# Substitutions in a nanobody designed against an acylphosphatase

The target was an acylphosphatase from Acidobacteriota.

Target sequence: MSAYRYFVKGRVQGVGYRYFVLQEAEALGIAGFARNLPDGRVEVVAEGPDEALGRFEDRLRQGPAFATVSTVERVDSAPRGDAGFHIR

Starting nanobody: EVQLLESGGGLVQPGGSLRLSCAASGFTFSKHVMSWVRQAPGKGPEWVSAISKKGTERDYADSVKGRFTISRDNSKNTLYLQMNSLRAEDTAVYYCAKLGLVGGRYRDYRGQGTLVTVSS

The predicted pose of the binder on its target:
């Protein structure tokens, strides 16, 4: 079990990115949330099994068809015990 | 095999309303985030709206916020888009879609589409 905070830069707001992240998180059993930041980035807080987080991280870098992901920065985080994955 | 069938498009005057429907089959609809995408003549596709699996979380592109409402009925495997206060720039083919990966299998993204024309 690991927990990370991701900062996703690119054309990632107004293109369905957070909802793509929701779909992928639920498919992989990842808890946490995604939210738009005022500076145009998307923040993703994620917690789950290491193998599932590895796959999840790859999907964050790919994004949905209508997004362009420039960078994904990862920061270690303490586990929060979130129930499920949500959009904020 | 995923199938998505959009309907409800047509010709409407500016300021008018239309309700689009999308019949889904070939997957467990209630377990998927769904979206609407549109493509205007001569333009690339534009994301319009998305809705969570249970319908409790929804969001919209800035260009349609306040005018369009996405909804779903999981018992009927149907996605909806209520479009109010339509404008000429809303003219497009509208597609019901599962959100997919960049470069993924494109057939998993959308149906055939339904044309909405907003013209006086």
């Amino acid at each position: 079990m690991s927990a990370y905070r991701y900062f996703v830069k690119g054309r990632v707001q107004g293109v369905g990115y957070r909802y793509f992240v929701l779909q992928e998180a639920e498919a992989l059993g990842i808890a946490g949330f995604a939210r738009n930041l005022p500076d145009g980035r998307v923040e993703v807080v994620a917690e789950g099994p290491d193998e599932a987080l590895g796959r999840f991280e790859d999907r964050l870098r790919q994004g949905p068809a209508f997004a362009t992901v420039s960078t994904v920065e990862r920061v270690d985080s303490a586990p929060r015990g979130d129930a499920g994955f949500h959009i904020r | 095999e995923v199938q998505l069938l959009e309907s409800g498009g047509g010709l409407v005057q500016p300021g008018g309303s239309l309700r689009l429907s999308c019949a889904a089959s070939g997957f467990t609809f209630s377990k998927h985030v769904m979206s609407w995408v549109r493509q205007a003549p001569g333009k690339g596709p534009e994301w319009v709206s998305a809705i969570s699996k249970k319908g409790t979380e929804r969001d919209y592109a800035d260009s349609v916020k306040g005018r369009f409402t996405i909804s779903r009925d999981n018992s009927k495997n149907t996605l909806y888009l209520q479009m109010n206060s339509l404008r000429a720039e809303d003219t497009a083919v509208y597609y019901c879609a599962k959100l997919g990966l960049v470069g993924g299998r494109y057939r998993d993204y959308r149906g055939q589409g339904t044309l909405v024309t907003v013209s006086s």

The site centred on a target helix bearing R18, Y19, F20, L22, Q23 and E26, flanked by loops containing G14–G16, G63–F66 and I87. Numbering is sequential along each chain and follows no antibody scheme. All structures and binding outcomes were computed rather than measured. Each trial modified the best design so far, termed the template.

## Trial 1

Versus the starting template, R58H, V102I and D108Y together were predicted to bind better and were carried forward. In CDR3, D108 had lacked a stable contact, whereas Y108 lay against target A65 and F66, a nonpolar patch plausibly better suited to an aromatic ring than a carboxylate. Binder position 58 kept its backbone hydrogen bond to target Y19, while position 102 lost its own to target G63. Binder Y106 and L99 gained target E24 and P64, respectively, and binder L101 lost target R59. No single substitution could be credited.

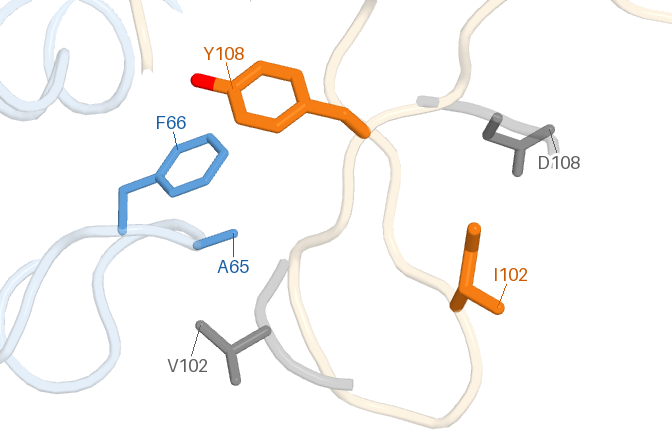
D108Y and V102I near target A65 and F66, with the old binder overlaid on the new pose (old side chains gray, new orange, target residues blue). In every panel, a dashed line is a polar contact in that particular model; a bond that most other predictions lack is treated as absent in the text.

## Trial 2

Were the template to take on H32K, the expected result would be essentially no change in binding. Histidine and lysine at this CDR1 position both only grazed target Q23, and the template was retained.

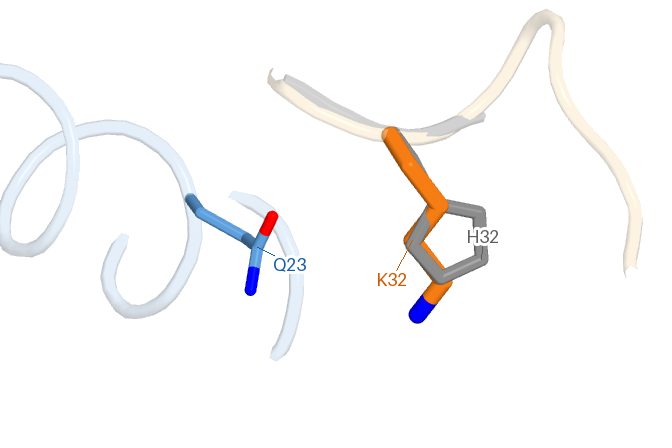
H32K beside target Q23.

## Trial 3

As far as predicted binding went, combining K31E, V33W and Y106K was severely detrimental. The variant could not be placed reliably. In the template, K31 had no persistent contact, V33 nestled among target Y19, L22 and Q23, and Y106 engaged target F20, E24 and Q62. Crowding by tryptophan in CDR1, or loss of the CDR3 ring, might have been responsible.

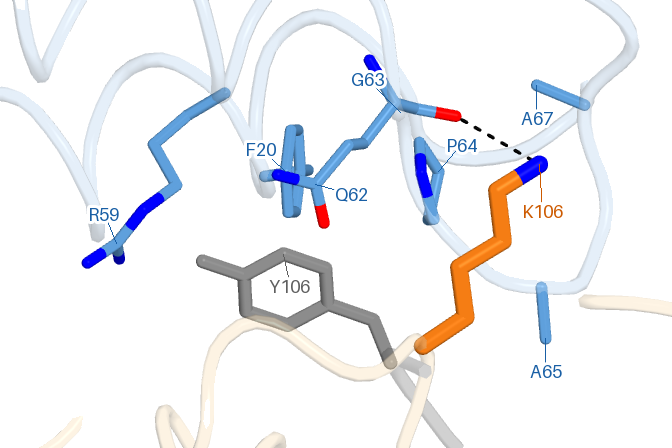
Y106K with target F20, R59, Q62, G63, P64, A65 and A67.

## Trial 4

Versus the template, the variant with H32R, K54S and H58T was predicted to bind worse. Binder position 32 still skimmed target Q23. In CDR2, position 54 remained unengaged and position 58 kept its backbone hydrogen bond to target Y19. The contacts did not explain the decline.

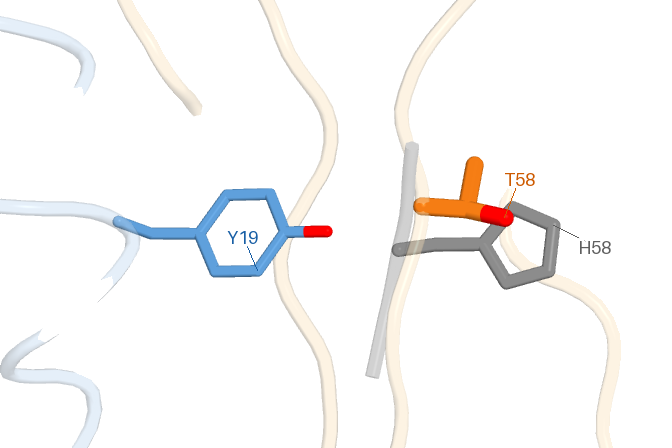
H58T beside target Y19.

## Trial 5

Introducing A50E, G104Y and Y106N resulted in a large computed loss of binding. No dependable model of the complex emerged. Binder A50 had rested on target Y19, where a longer, charged side chain might fit poorly. The other substitutions added bulk near target Q62 and removed a ring from target F20, so the cause remained unresolved.

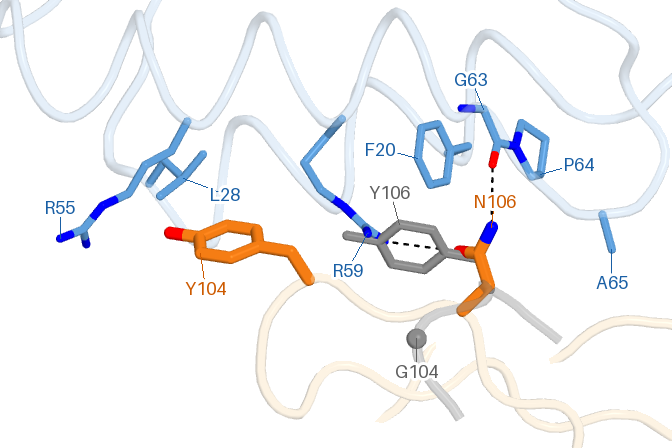
Y106N and G104Y with target F20, L28, R55, R59, G63, P64 and A65.

## Trial 6

For predicted binding, R107G was strongly beneficial, and it entered the template. This CDR3 arginine had made no lasting contact, and glycine only brushed target A65. Binder L99 even lost target P64, and binder Y106 its hydrogen bond to target E24. Glycine's minimal size or backbone freedom may have let the loop settle more favorably.

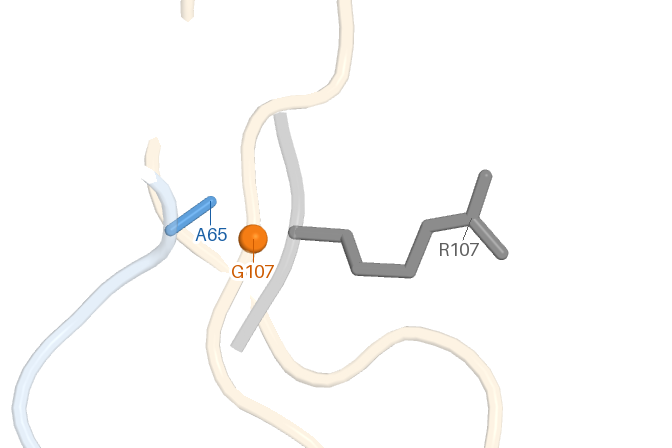
R107G beside target A65.

## Trial 7

Against the new template, V33I, S52T and E57S together were predicted to bind far worse. Binder I33 kept valine's contacts, and T52 leaned on target Y19. Shortening CDR2 residue 57 exchanged packing and a hydrogen bond at target I87 for a hydrogen bond to target Y19, while binder Y106 lost target Q62. The shorter reach of serine was one possible cause.

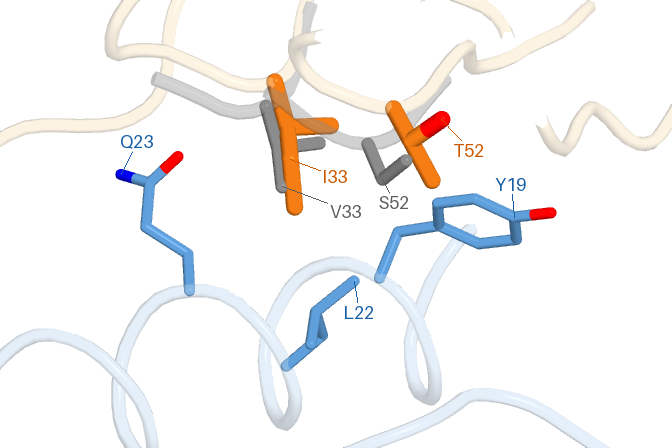
V33I and S52T with target Y19, L22 and Q23.

## Trial 8

Were the template to acquire A50V, D59E and Y106P, a large loss of binding would be expected. Binder V50 and E59 kept their predecessors' contacts, including the salt bridge to target R18. Binder Y106 had covered target F20, R59 and Q62, hydrogen bonding to that arginine and, backbone to backbone, to target A65. Proline, lacking both the phenol and a backbone NH, met only target Q62 and G63. Despite gains elsewhere, binder P45 and E57 also lost target F66 and I87, respectively.

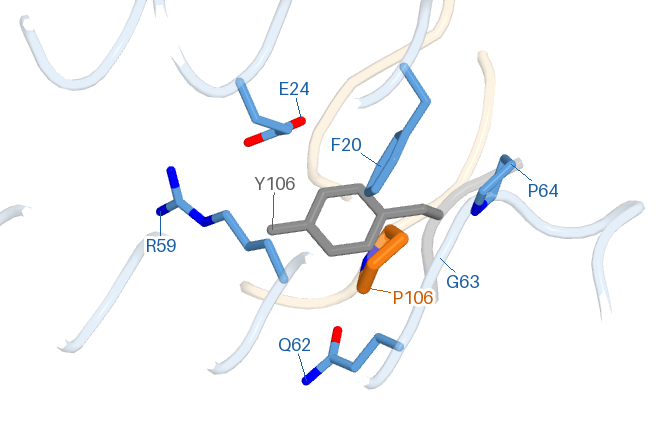
Y106P with target F20, E24, R59, Q62, G63 and P64.

## Trial 9

In terms of modelled binding, G107A was detrimental. The faint contact with target A65 disappeared. With alanine and arginine both inferior to glycine, this CDR3 position probably required a backbone shape or close approach that side chains hindered.

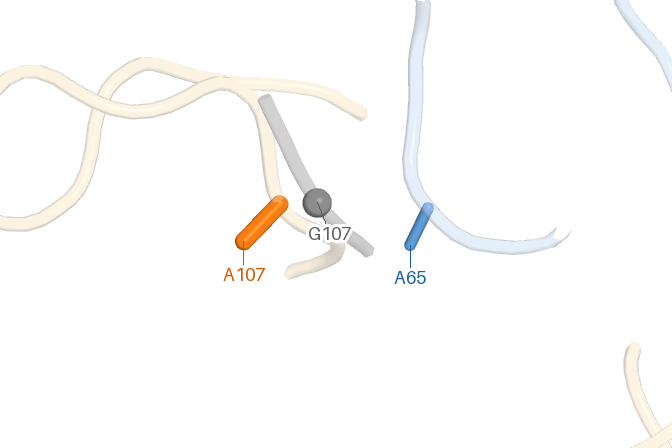
G107A beside target A65.

## Trial 10

Relative to the template, V33I, E57L and G103N together were predicted to bind far worse. Binder I33 preserved its contacts, and position 103 stayed unengaged. Binder L57, whose side chain cannot hydrogen bond, left target I87 for Y19. As in trial 7, V33I accompanied the removal of E57, so their effects could not be separated.

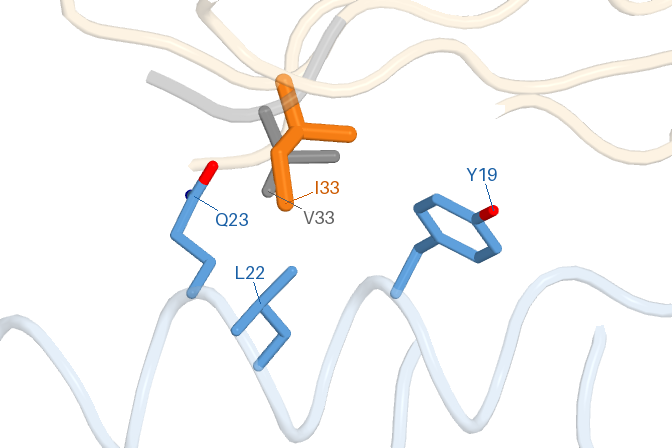
V33I with target Y19, L22 and Q23.

## Trial 11

Introducing H32K into the current template produced a predicted improvement in binding, and it was kept. Both residues again made only marginal contact with target Q23, leaving the gain unexplained. The template had acquired R107G since trial 2, so the effect may have depended on that background.

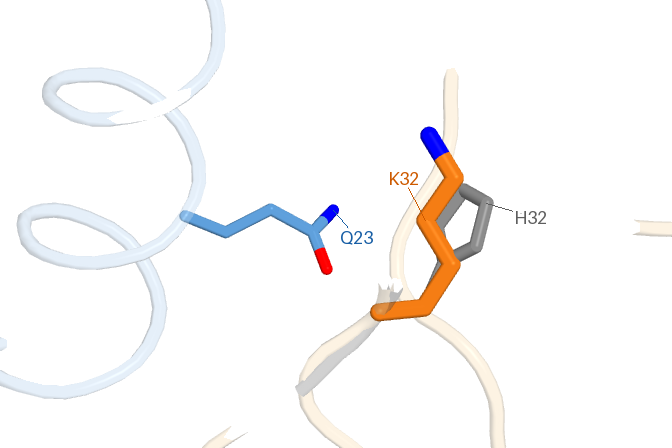
H32K beside target Q23.

## Trial 12

As far as computed binding went, combining A50S, S52N and L99V was highly detrimental. Binder positions 50 and 52 kept their contacts around target Y19. In CDR3, the shorter V99 still met target F20 but lacked leucine's backbone hydrogen bond to target Q23. Binder E57 also released target I87, and binder Y106 lost its bond to target A65, suggesting a broader shift.

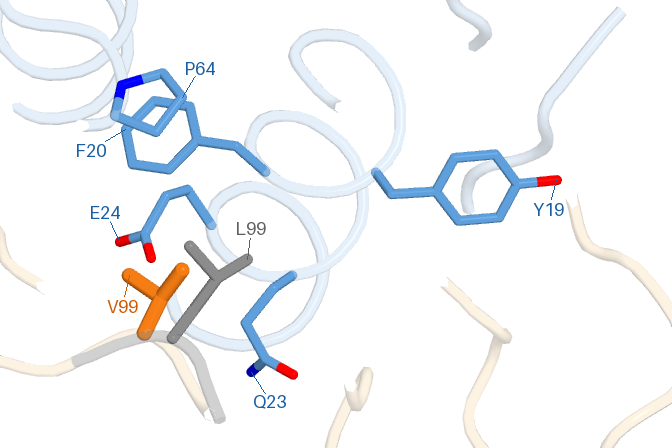
L99V with target Y19, F20, Q23, E24 and P64.

## Trial 13

Versus the template, V33A was predicted to bind far worse. Valine had fitted against target L22 and Q23, with a backbone hydrogen bond to the latter, whereas the alanine variant had no trustworthy placement. The two deleted methyl groups probably helped seat CDR1 on the helix.

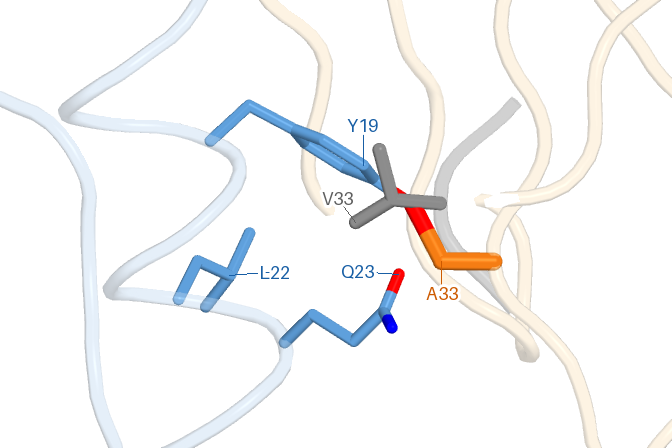
V33A with target Y19, L22 and Q23.

## Trial 14

Were the template to take on K32Y, the expected result would be a loss of binding. Tyrosine, like lysine, scarcely reached target Q23. The ring added no packing, and the contacts gave no reason for the difference.

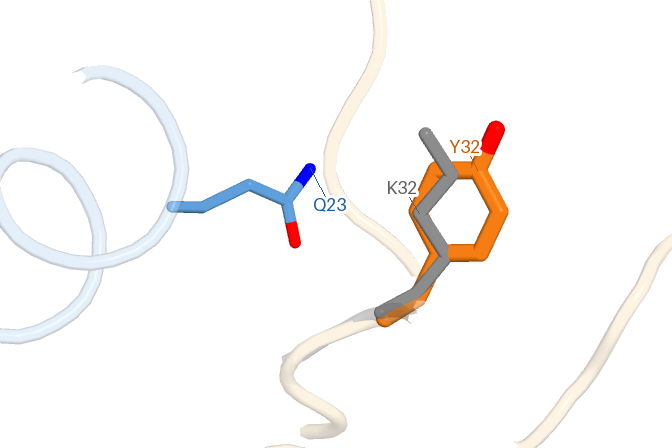
K32Y beside target Q23.

## Trial 15

For predicted binding, G104R was about neutral and was not adopted. Either residue made only glancing contact with target Q62, suggesting that this part of CDR3 had room for a long side chain but offered it no partner.

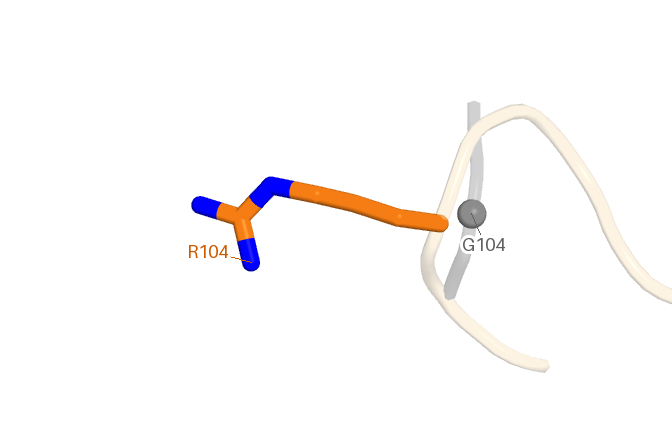
G104R, with no target residue near enough to be drawn.

## Trial 16

Compared with the template, V33I, K53R and L99I together were predicted to bind far worse. Binder R53 gained a salt bridge to target E26, and I33 and I99 added packing against target Y19 and Q23, respectively. However, binder position 33 lost its backbone hydrogen bond to target Q23, and binder Y108 lost target A65. The reshaped aliphatic side chains may have disturbed a close fit.

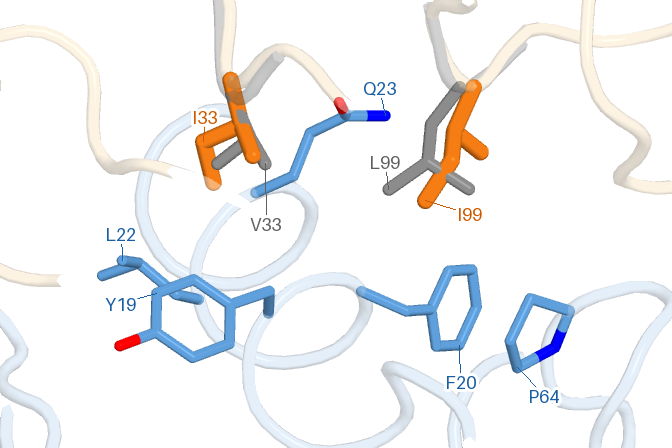
V33I and L99I with target Y19, F20, L22, Q23 and P64.

## Trial 17

Introducing E57Q, L99R and Y108F led to a large modelled loss of binding. The variant's position on the target was uncertain. In the template, E57 had held target Y19 and I87, L99 had met target F20, and Y108 had covered target A65 and F66. Placing a charge in leucine's nonpolar contact was a plausible cause, though not tested alone.

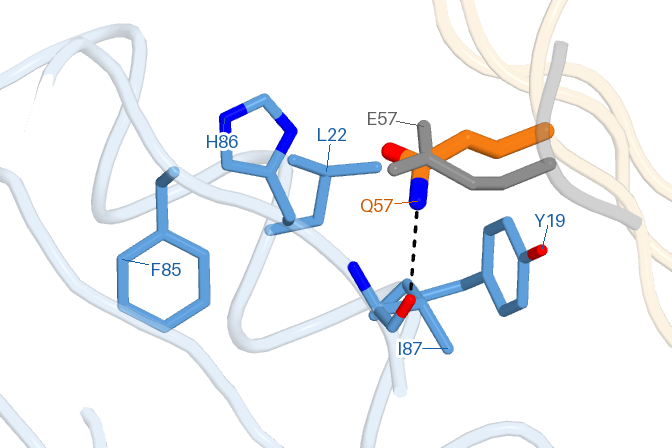
E57Q with target Y19, L22, F85, H86 and I87.

## Trial 18

As far as predicted binding went, combining K53R, L101Y and G103N was beneficial, and all three were adopted. Binder K53 had simply lain against target E26, whereas R53 added a salt bridge, perhaps through its longer reach. In CDR3, Y101 lightly touched target Q62 where leucine had no stable partner, and position 103 remained free. The salt bridge was a reasonable explanation, but its contribution was not isolated.

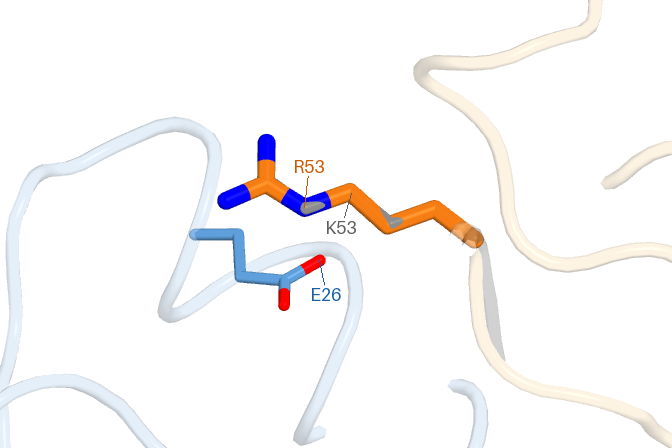
K53R beside target E26.

## Final design

The best design carried H32K, K53R, R58H, L101Y, V102I, G103N, R107G and D108Y. It was predicted to bind far better than the starting nanobody, with a confidently modelled interface.

Final sequence: EVQLLESGGGLVQPGGSLRLSCAASGFTFSKKVMSWVRQAPGKGPEWVSAISRKGTEHDYADSVKGRFTISRDNSKNTLYLQMNSLRAEDTAVYYCAKLGYINGRYGYYRGQGTLVTVSS

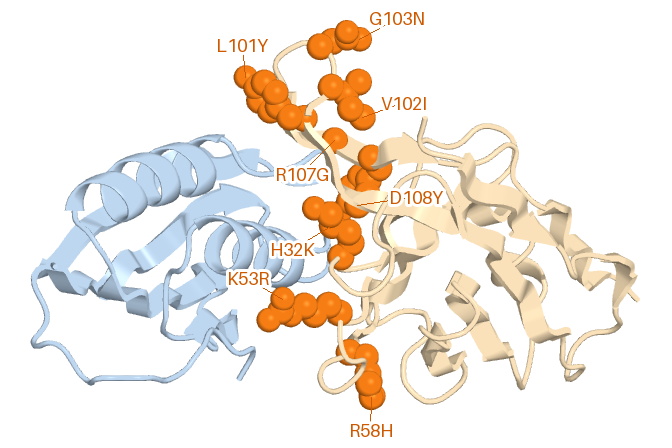
The final complex, with the target pale blue, the binder pale orange and side chains differing from the start as orange spheres.

## What the predictions favored

Against the target helix, the predictions favored closely fitting nonpolar binder residues: V33 on target Y19, L22 and Q23, A50 on target Y19, and L99 on target F20 and Q23. Polar partners surrounded this core. Binder R53 and D59 formed salt bridges with target E26 and R18, respectively, while the long, acidic E57 reached target H86 and I87.

Along the target's P64–F66 loop, they favored aromatic rings at binder positions 106 and 108, with glycine between them. Framework residues V37, P45 and W47 supplied further hydrophobic cover for target F66. Lysine was preferred at binder position 32 in the later background, for no evident structural reason.

The substitutions most clearly disfavored were V33A, G107A and K32Y, each tested alone. Every combination altering binder V33, A50, E57, L99 or Y106 was also predicted to bind far worse, so even conservative changes there appeared best avoided, although individual blame remained uncertain.